# Tuning a minibinder against a Paenibacillus JAB domain protein

The target is a JAB domain-containing protein from Paenibacillus, and the sequence used may be just one domain of it.

Target sequence: MESRVFITSYAYAQLVRVCRAAWPHEACGVLSAPRAPHHESIGPTDGVHPVPNASDRPEARFAFEAESWIETFYRITNNRQMIAGFYHSHPNGSPLPSGSDAAGWPGLPGAAYWIVSFSVRDRAQVKAYLPRQDASGALVFTQVSVQIT

Starting minibinder: MKKALKKLLDLLEKYLEPLGGDDEDVTLPFEFVDEDGKVYKGRLNLIVNKNSAKEIAEEIVKVAKKYSKDPKDYERLVIQLFMALVYYLNEKKQ

This is the structural model for those sequences.
């Protein structure tokens, strides 16, 4: 079974816009979708929630500012939404997760990890990943298809 | 961190409040990635009822200290474990 993640065209545009606005710093934040009925697949991501980057090296790393992250979590769960994923940007152009990216992720199960990379400020590429453990137990990120709806 | 922890406790109390007084055993597996990228697997074992927020917070702190090397990893793991539990409780309401 091939894994896919779904995002509305509006949310996709917002994701790129908020990441571009932070350039040349790494943007980060949370993606949300409407709450799914029990046992159903999560619906398409329709919400983009920026969280301030608290890293002391924001041009190359990200860290969710703790109070804003908690407030964002609260708003999503109290607004008939659920967390669908997390995002951050790579102003250096790489679309791939790095080892330091793994340490920056909030770690909620089932969430997809999205990277918005910029080869230049005006040119973005969006990719999404699911975390998995390989045979040795190491964390790896497997790319999944992004479907805009 | 004091403001963040207070907010986490308030959030947890909100999600515990609809529960009854009867104990429920909850086991939450977790994966923590430290700042070096190393992955730890652990379990958060809790007894949950409407009055258990303080006891849950103490256990979360204990587990977070066990798996963290420094204050930044500790803070991240405390937040992660609180939110994992709140997310679990929120999903049960459906």
């Amino acid at each position: 079974m091939e894994s896919r993640v779904f995002i509305t065209s509006y949310a996709y545009a917002q994701l790129v816009r908020v990441c571009r606005a932070a350039w040349p710093h790494e943007a980060c934040g949370v993606l949300s979708a409407p709450r799914a009925p029990h046992h159903e697949s999560i619906g398409p991501t329709d919400g983009v929630h920026p969280v301030p980057n608290a890293s002391d090296r924001p041009e190359a790393r990200f860290a969710f500012e703790a109070e804003s992250w908690i407030e964002t979590f609260y708003r999503i769960t109290n607004n008939r939404q659920m967390i669908a994923g997390f995002y951050h940007s790579h102003p250096n152009g790489s679309p791939l997760p790095s080892g330091s990216d793994a340490a920056g992720w909030p770690g909620l199960p089932g969430a997809a990890y999205w990277i918005v990379s910029f080869s230049v400020r005006d040119r973005a590429q969006v990719k999404a990943y699911l975390p998995r453990q390989d045979a040795s137990g190491a964390l790896v990120f497997t790319q999944v298809s992004v479907q805009i709806t | 961190m004091k403001k963040a922890l207070k907010k986490l406790l308030d959030l947890l109390e909100k999600y515990l409040e609809p529960l009854g007084g009867d104990d429920e055993d909850v086991t939450l597996p977790f994966e923590f990635v430290d700042e070096d990228g190393k992955v730890y697997k652990g379990r958060l074992n809790l007894i949950v009822n409407k009055n258990s927020a303080k006891e849950i917070a103490e256990e979360i702190v204990k587990v977070a200290k066990k798996y963290s090397k420094d204050p930044k990893d500790y803070e991240r793991l405390v937040i992660q474990l609180f939110m994992a539990l709140v997310y679990y409780l929120n999903e049960k309401k459906q």

The site centres on a target helix bearing W69, I70, F73 and Y74, with acidic E67 and E71 alongside. It extends to target residues A102, A103 and Q133.

All structures and outcomes here are computed predictions, unconfirmed by experiment. Each mutant is made from the best design so far, the incumbent, and replaces it only if predicted to bind better.

## 1. L11W

L11, on binder helix 1, rests against target F73 and Y74. Is the L11W mutant a tighter or a looser binder than the incumbent?

Result: Looser, by prediction. Tryptophan keeps target Y74 and reaches I70 and E71 but leaves F73, while binder E31 loses target Q133. The large ring probably cannot sit where leucine does.

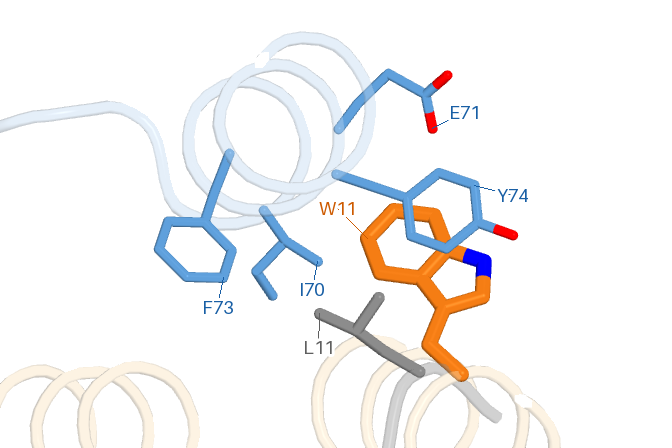
L11W, with the old side chain gray, the new one orange, and target I70, E71, F73 and Y74 blue. Each close-up shows one of several predicted models, with close polar atoms joined by dashes; only those that persist from model to model count as bonds in the text.

## 2. A4R, K72R and Q94E

Binder A4 (helix 1) grazes target A66, E67 and I70, K72 (helix 3) grazes target D56, and terminal Q94 lies against target R35. Do these edits weaken or strengthen the grip?

Result: They weaken the predicted grip. E94 forms a salt bridge with target R35, but R4 finds no steady partner and R72 sits near the like-charged target R61. The binder shifts, losing contacts that include K7's salt bridge to target E71. No single edit can be blamed.

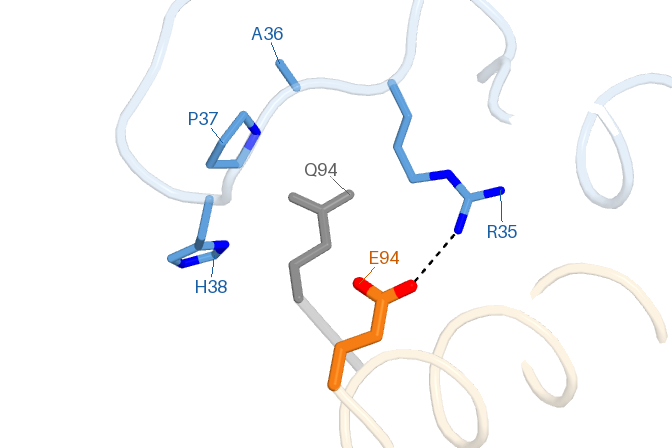
Q94E beside target R35, A36, P37 and H38.

## 3. M83R

M83, on binder helix 3, nestles against target W69 and F73. After M83R, how well does the design bind?

Result: Far less well, the prediction says. No reliable bound arrangement emerges, so there are no new contacts to read. Burying a charge against aromatic, nonpolar surface is a plausible cause.

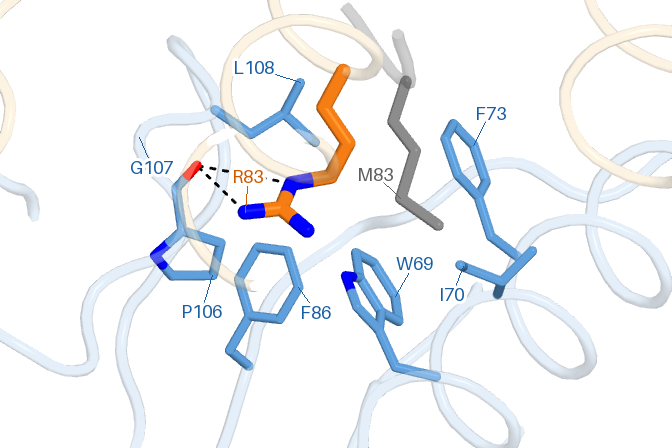
M83R with target W69, I70, F73 and L108.

## 4. Y15N

Y15, on binder helix 1, hydrogen-bonds to target T77. Does Y15N make binding tighter or looser?

Result: Looser, as modelled. Asparagine makes no lasting contact, probably because it is too short to span the gap. Binder K14 also loses target Y74, and binder E31 loses target Q133.

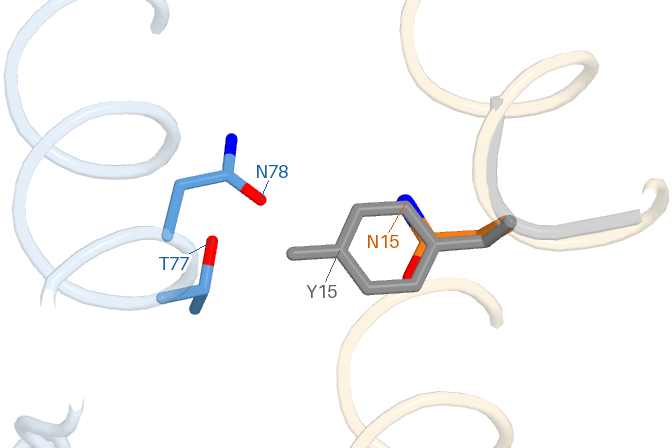
Y15N near target T77 and N78.

## 5. A4R and Q94T

Binder A4 lightly touches target A66, E67 and I70, and Q94 meets target R35. Does this pair strengthen or weaken the hold?

Result: It weakens the computed hold. R4 only brushes target A66, and T94 has no stable contact. The binder shifts, taking L8 off target I70 and moving K7's salt bridge from target E71 to E67. Both mutants containing A4R shift, suggesting arginine fits poorly here, though neither isolates it.

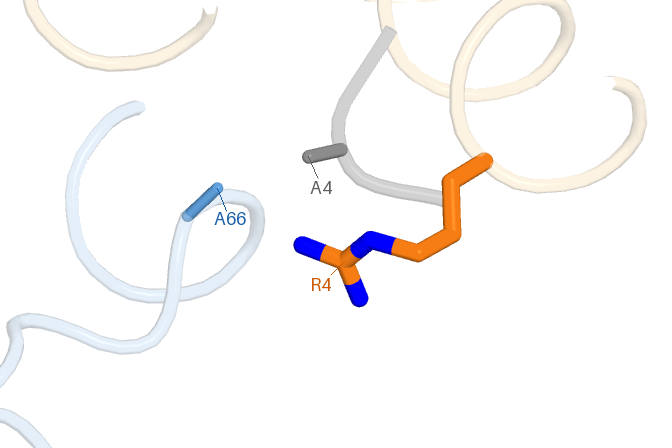
A4R near target A66, with the old binder laid onto the new pose.

## 6. M83F

Binder M83 sits against target W69 and F73. How well does the design bind with phenylalanine there?

Result: It is expected to bind less well. F83 keeps both partners and adds target I70. Binder E75 gains target A66, while binder E31 loses target Q133. The contacts do not clearly explain the loss, but a rigid ring may fit awkwardly.

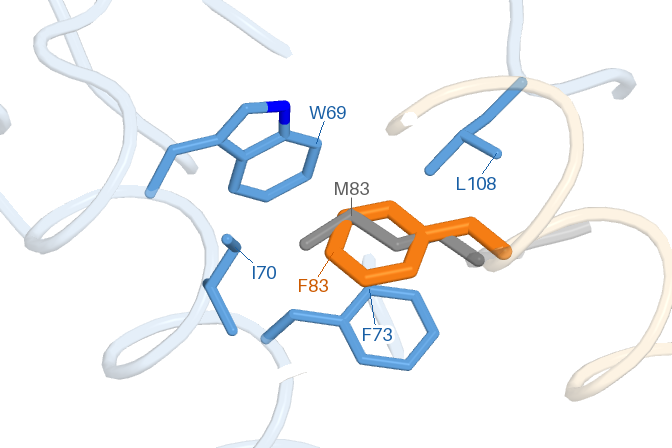
M83F among target W69, I70, F73 and L108.

## 7. K7L

K7, on binder helix 1, lies along target I70 and E71 and forms a salt bridge with the latter. Is K7L tighter or looser than the incumbent?

Result: Predicted to be looser. Leucine touches only target E67. It likely lacks the reach and positive charge that suit lysine to this acidic edge.

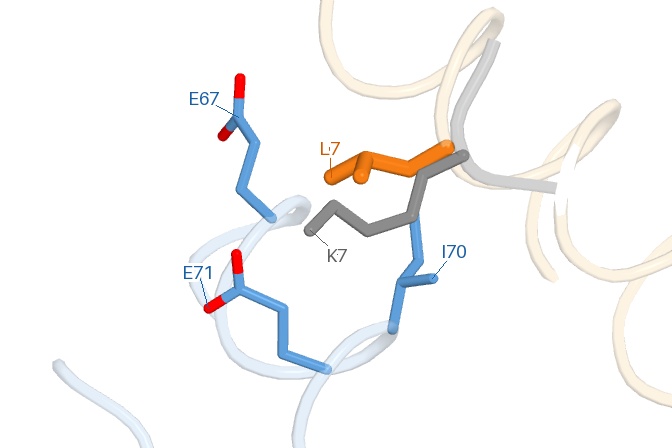
K7L beside target E67, I70 and E71.

## 8. M83L

Binder M83 contacts the rings of target W69 and F73. Does leucine in its place weaken or strengthen the grip?

Result: It strengthens the modelled grip, and M83L is carried forward. Leucine has the same partners, so contacts alone do not explain the gain. It may fit better by being nonpolar, less flexible than methionine and smaller than phenylalanine.

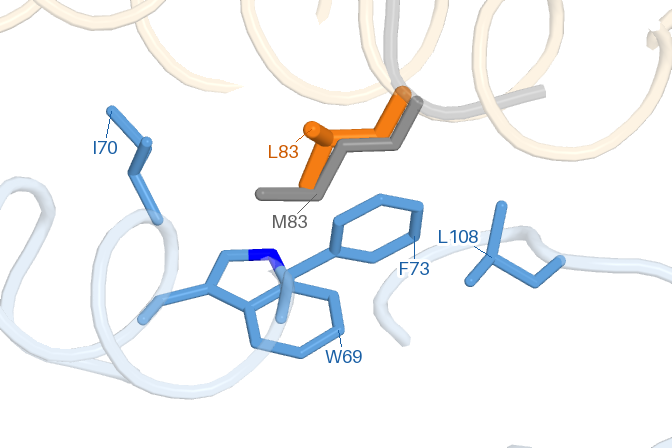
M83L among target W69, I70, F73 and L108.

## 9. K7Y and K14R

On the incumbent's helix 1, K7 now rests on target E67 and K14 on target Y74. After both edits, how well does it bind?

Result: Far less well, by prediction. Y7 touches target E67 and E71, and R14 hydrogen-bonds to target Y74, which hardly explains so large a drop. Removing a positive charge beside the glutamates may contribute, but the edits are not separated.

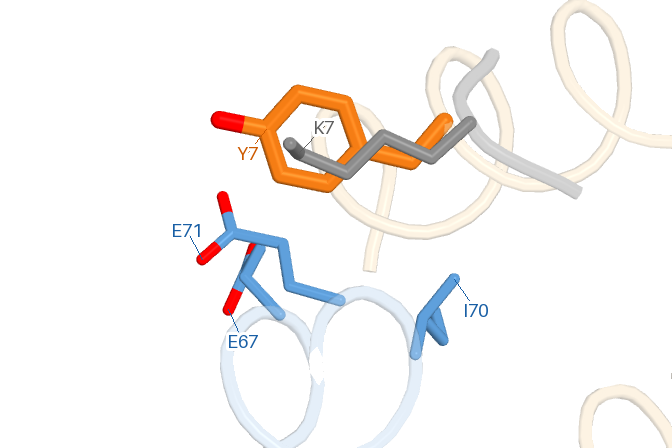
K7Y beside target E67, I70 and E71.

## 10. V33M and I79L

Binder V33 (strand 1) touches target A102, and I79 (helix 3) touches target A66 and I70. Is this mutant a tighter or a looser binder?

Result: Looser, as computed. The old partners remain, while M33 adds target L139 and L79 adds target W69. The cause is unclear, but touching more residues evidently need not mean a better fit.

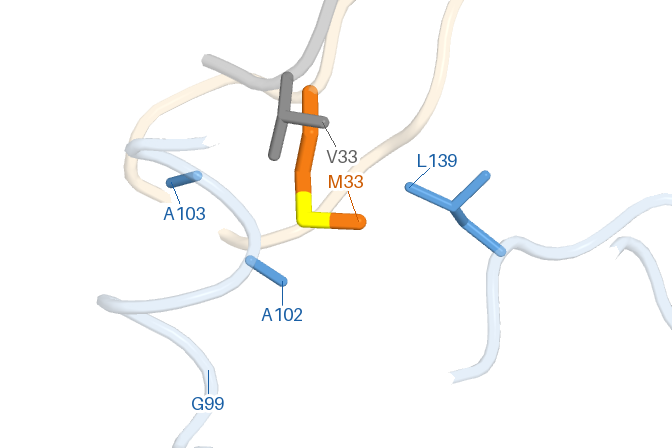
V33M near target G99, A102, A103 and L139.

## 11. K14I and A84I

Binder K14 leans on target Y74, while A84, on helix 3, just reaches target L108. Do two isoleucines weaken or strengthen the grip?

Result: They strengthen the predicted grip, and both join the incumbent. I14 keeps target Y74, I84 skims target G107, L108 and P109, and binder Q80 gains a hydrogen bond to the backbone of target G107. Nonpolar side chains plausibly suit both the ring and the loop, though either edit could supply the gain.

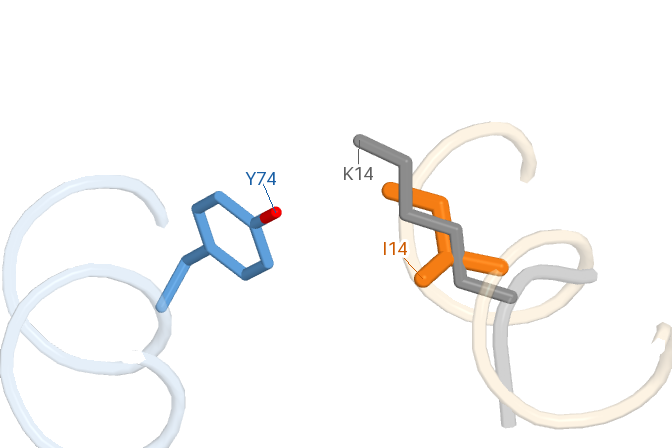
K14I beside target Y74.

## 12. V33K and I79V

Binder V33 now contacts target A102 and L139, and I79 contacts target A66. How well does the design bind after these edits?

Result: Predicted binding is far worse. K33 hydrogen-bonds to the backbone of target G99 and touches A102 and A103, while V79 moves to target W69 and I70. Binder positions 33 and 39 both lose target L139, Y15 loses target Y74, and Q80 trades its hydrogen bond for contact with target P106. A charge may disrupt the nonpolar patch, although I79V could also contribute.

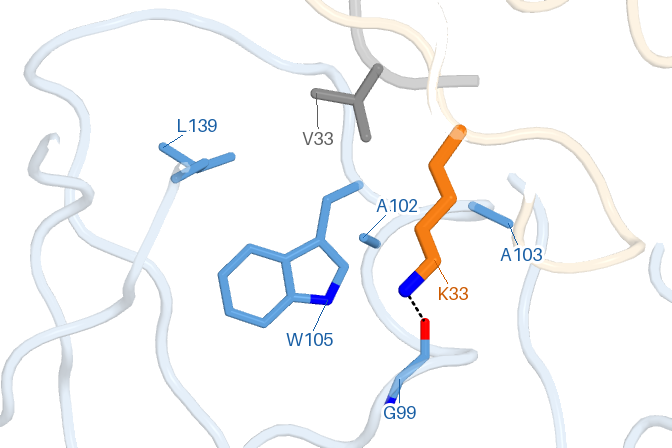
V33K near target G99, A102, A103 and L139.

## 13. K3R and E17S

On binder helix 1, K3 touches target E67, and E17 has no regular target partner. Is this mutant tighter or looser than the incumbent?

Result: Neither; predicted affinity is about the same, and the incumbent stays. R3 keeps the charge and the contact with target E67, and S17 remains unengaged, which probably explains the similarity.

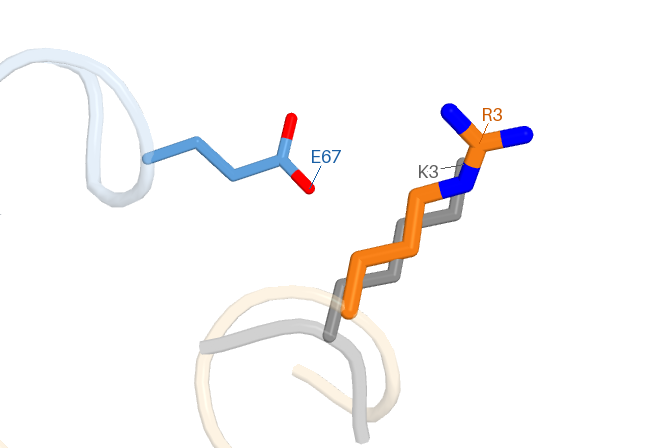
K3R beside target E67.

## 14. K7L, A57S and L83F

Binder K7 touches target E67, I70 and E71, pairing its charge with the last. A57, on binder helix 2, has no steady target contact, and L83 meets target W69 and F73. Do the edits strengthen or weaken the hold?

Result: They weaken the modelled hold. L7 loses target E71, S57 stays unengaged, and F83 adds target I70 and L108. Leucine at 7 and phenylalanine at 83 each fare worse alone, so both probably contribute.

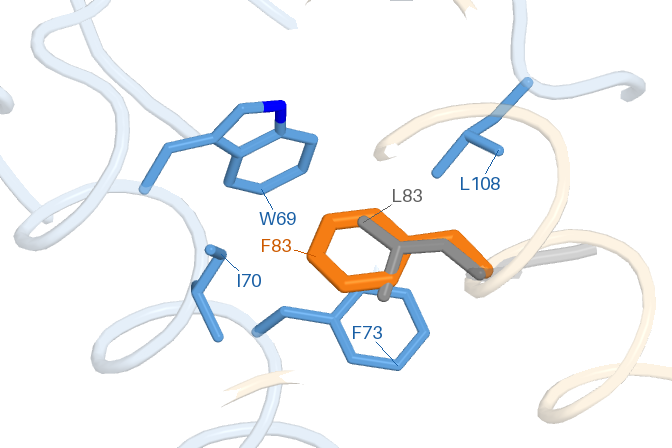
L83F among target W69, I70, F73 and L108.

## 15. Q80F

Q80, on binder helix 3, lies against target G107 and hydrogen-bonds to its backbone. After Q80F, how well does the design bind?

Result: Less well, according to the prediction. F80 covers target P106 and G107 but cannot make that hydrogen bond, which may be the cost. Binder K7 also stops packing against target E71.

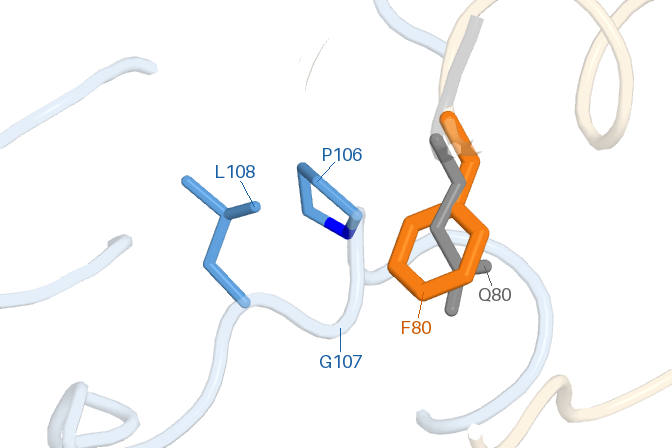
Q80F beside target P106, G107 and L108.

## 16. A4V, E31I and K41R

Binder A4 grazes target A66, E67 and I70. On the binder's strands, E31 brushes target Q133 and K41 hydrogen-bonds to it. Is this mutant tighter or looser?

Result: Tighter, by prediction, and all three edits are kept. V4 retains alanine's light contacts, I31 skims target G107 and Q133, and R41 preserves the hydrogen bond. Binder V33 gains target A103, although K7 stops packing against target E71 and Q80 loses its hydrogen bond. Added nonpolar surface may help, but no edit can be credited alone.

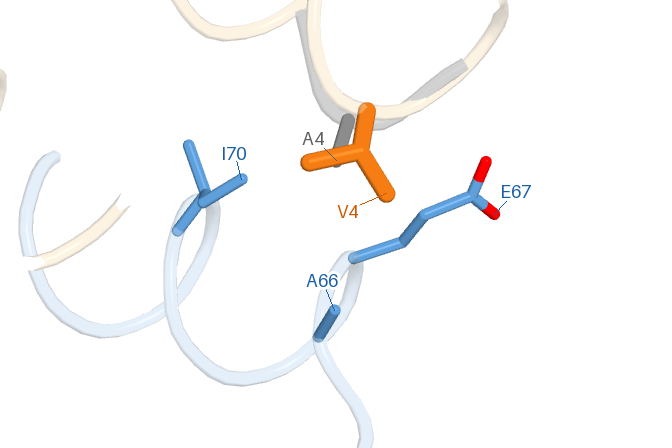
A4V near target A66, E67 and I70.

## The final design and what the target wants

The best design carries A4V, K14I, E31I, K41R, M83L and A84I, and is predicted to bind far better than the start.

Final sequence: MKKVLKKLLDLLEIYLEPLGGDDEDVTLPFIFVDEDGKVYRGRLNLIVNKNSAKEIAEEIVKVAKKYSKDPKDYERLVIQLFLILVYYLNEKKQ

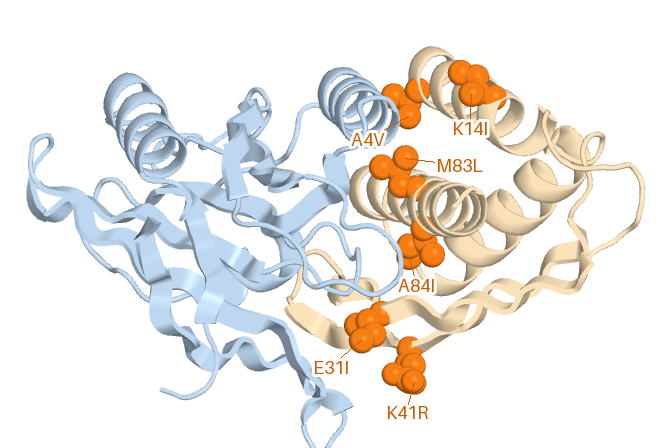
The final complex, with the target pale blue, the binder pale orange and side chains that differ from the start as orange spheres.

The predictions favor a largely nonpolar face over target W69, I70, F73 and Y74, built from binder L8, L11, I14, I79, L83, V86 and Y87. Leucine is the best residue tried at 83, and it beats tryptophan at 11. Binder V33 and V39 cover a second patch at target A102, A103 and L139.

Around these patches, the predictions favor polar side chains with reach: lysine at binder position 7 by the acidic edge, and tyrosine at 15 to bond with target T77. Glutamine is preferred to phenylalanine at 80, against the target loop. In the final model, binder R41 also bonds to target Q133, and binder E91 pairs with target R35.

They disfavor a positive charge at binder position 83 and aromatic bulk at 11, 80 or 83. Arginine at 4 and lysine at 33 also look worth avoiding, although that evidence comes only from combined edits.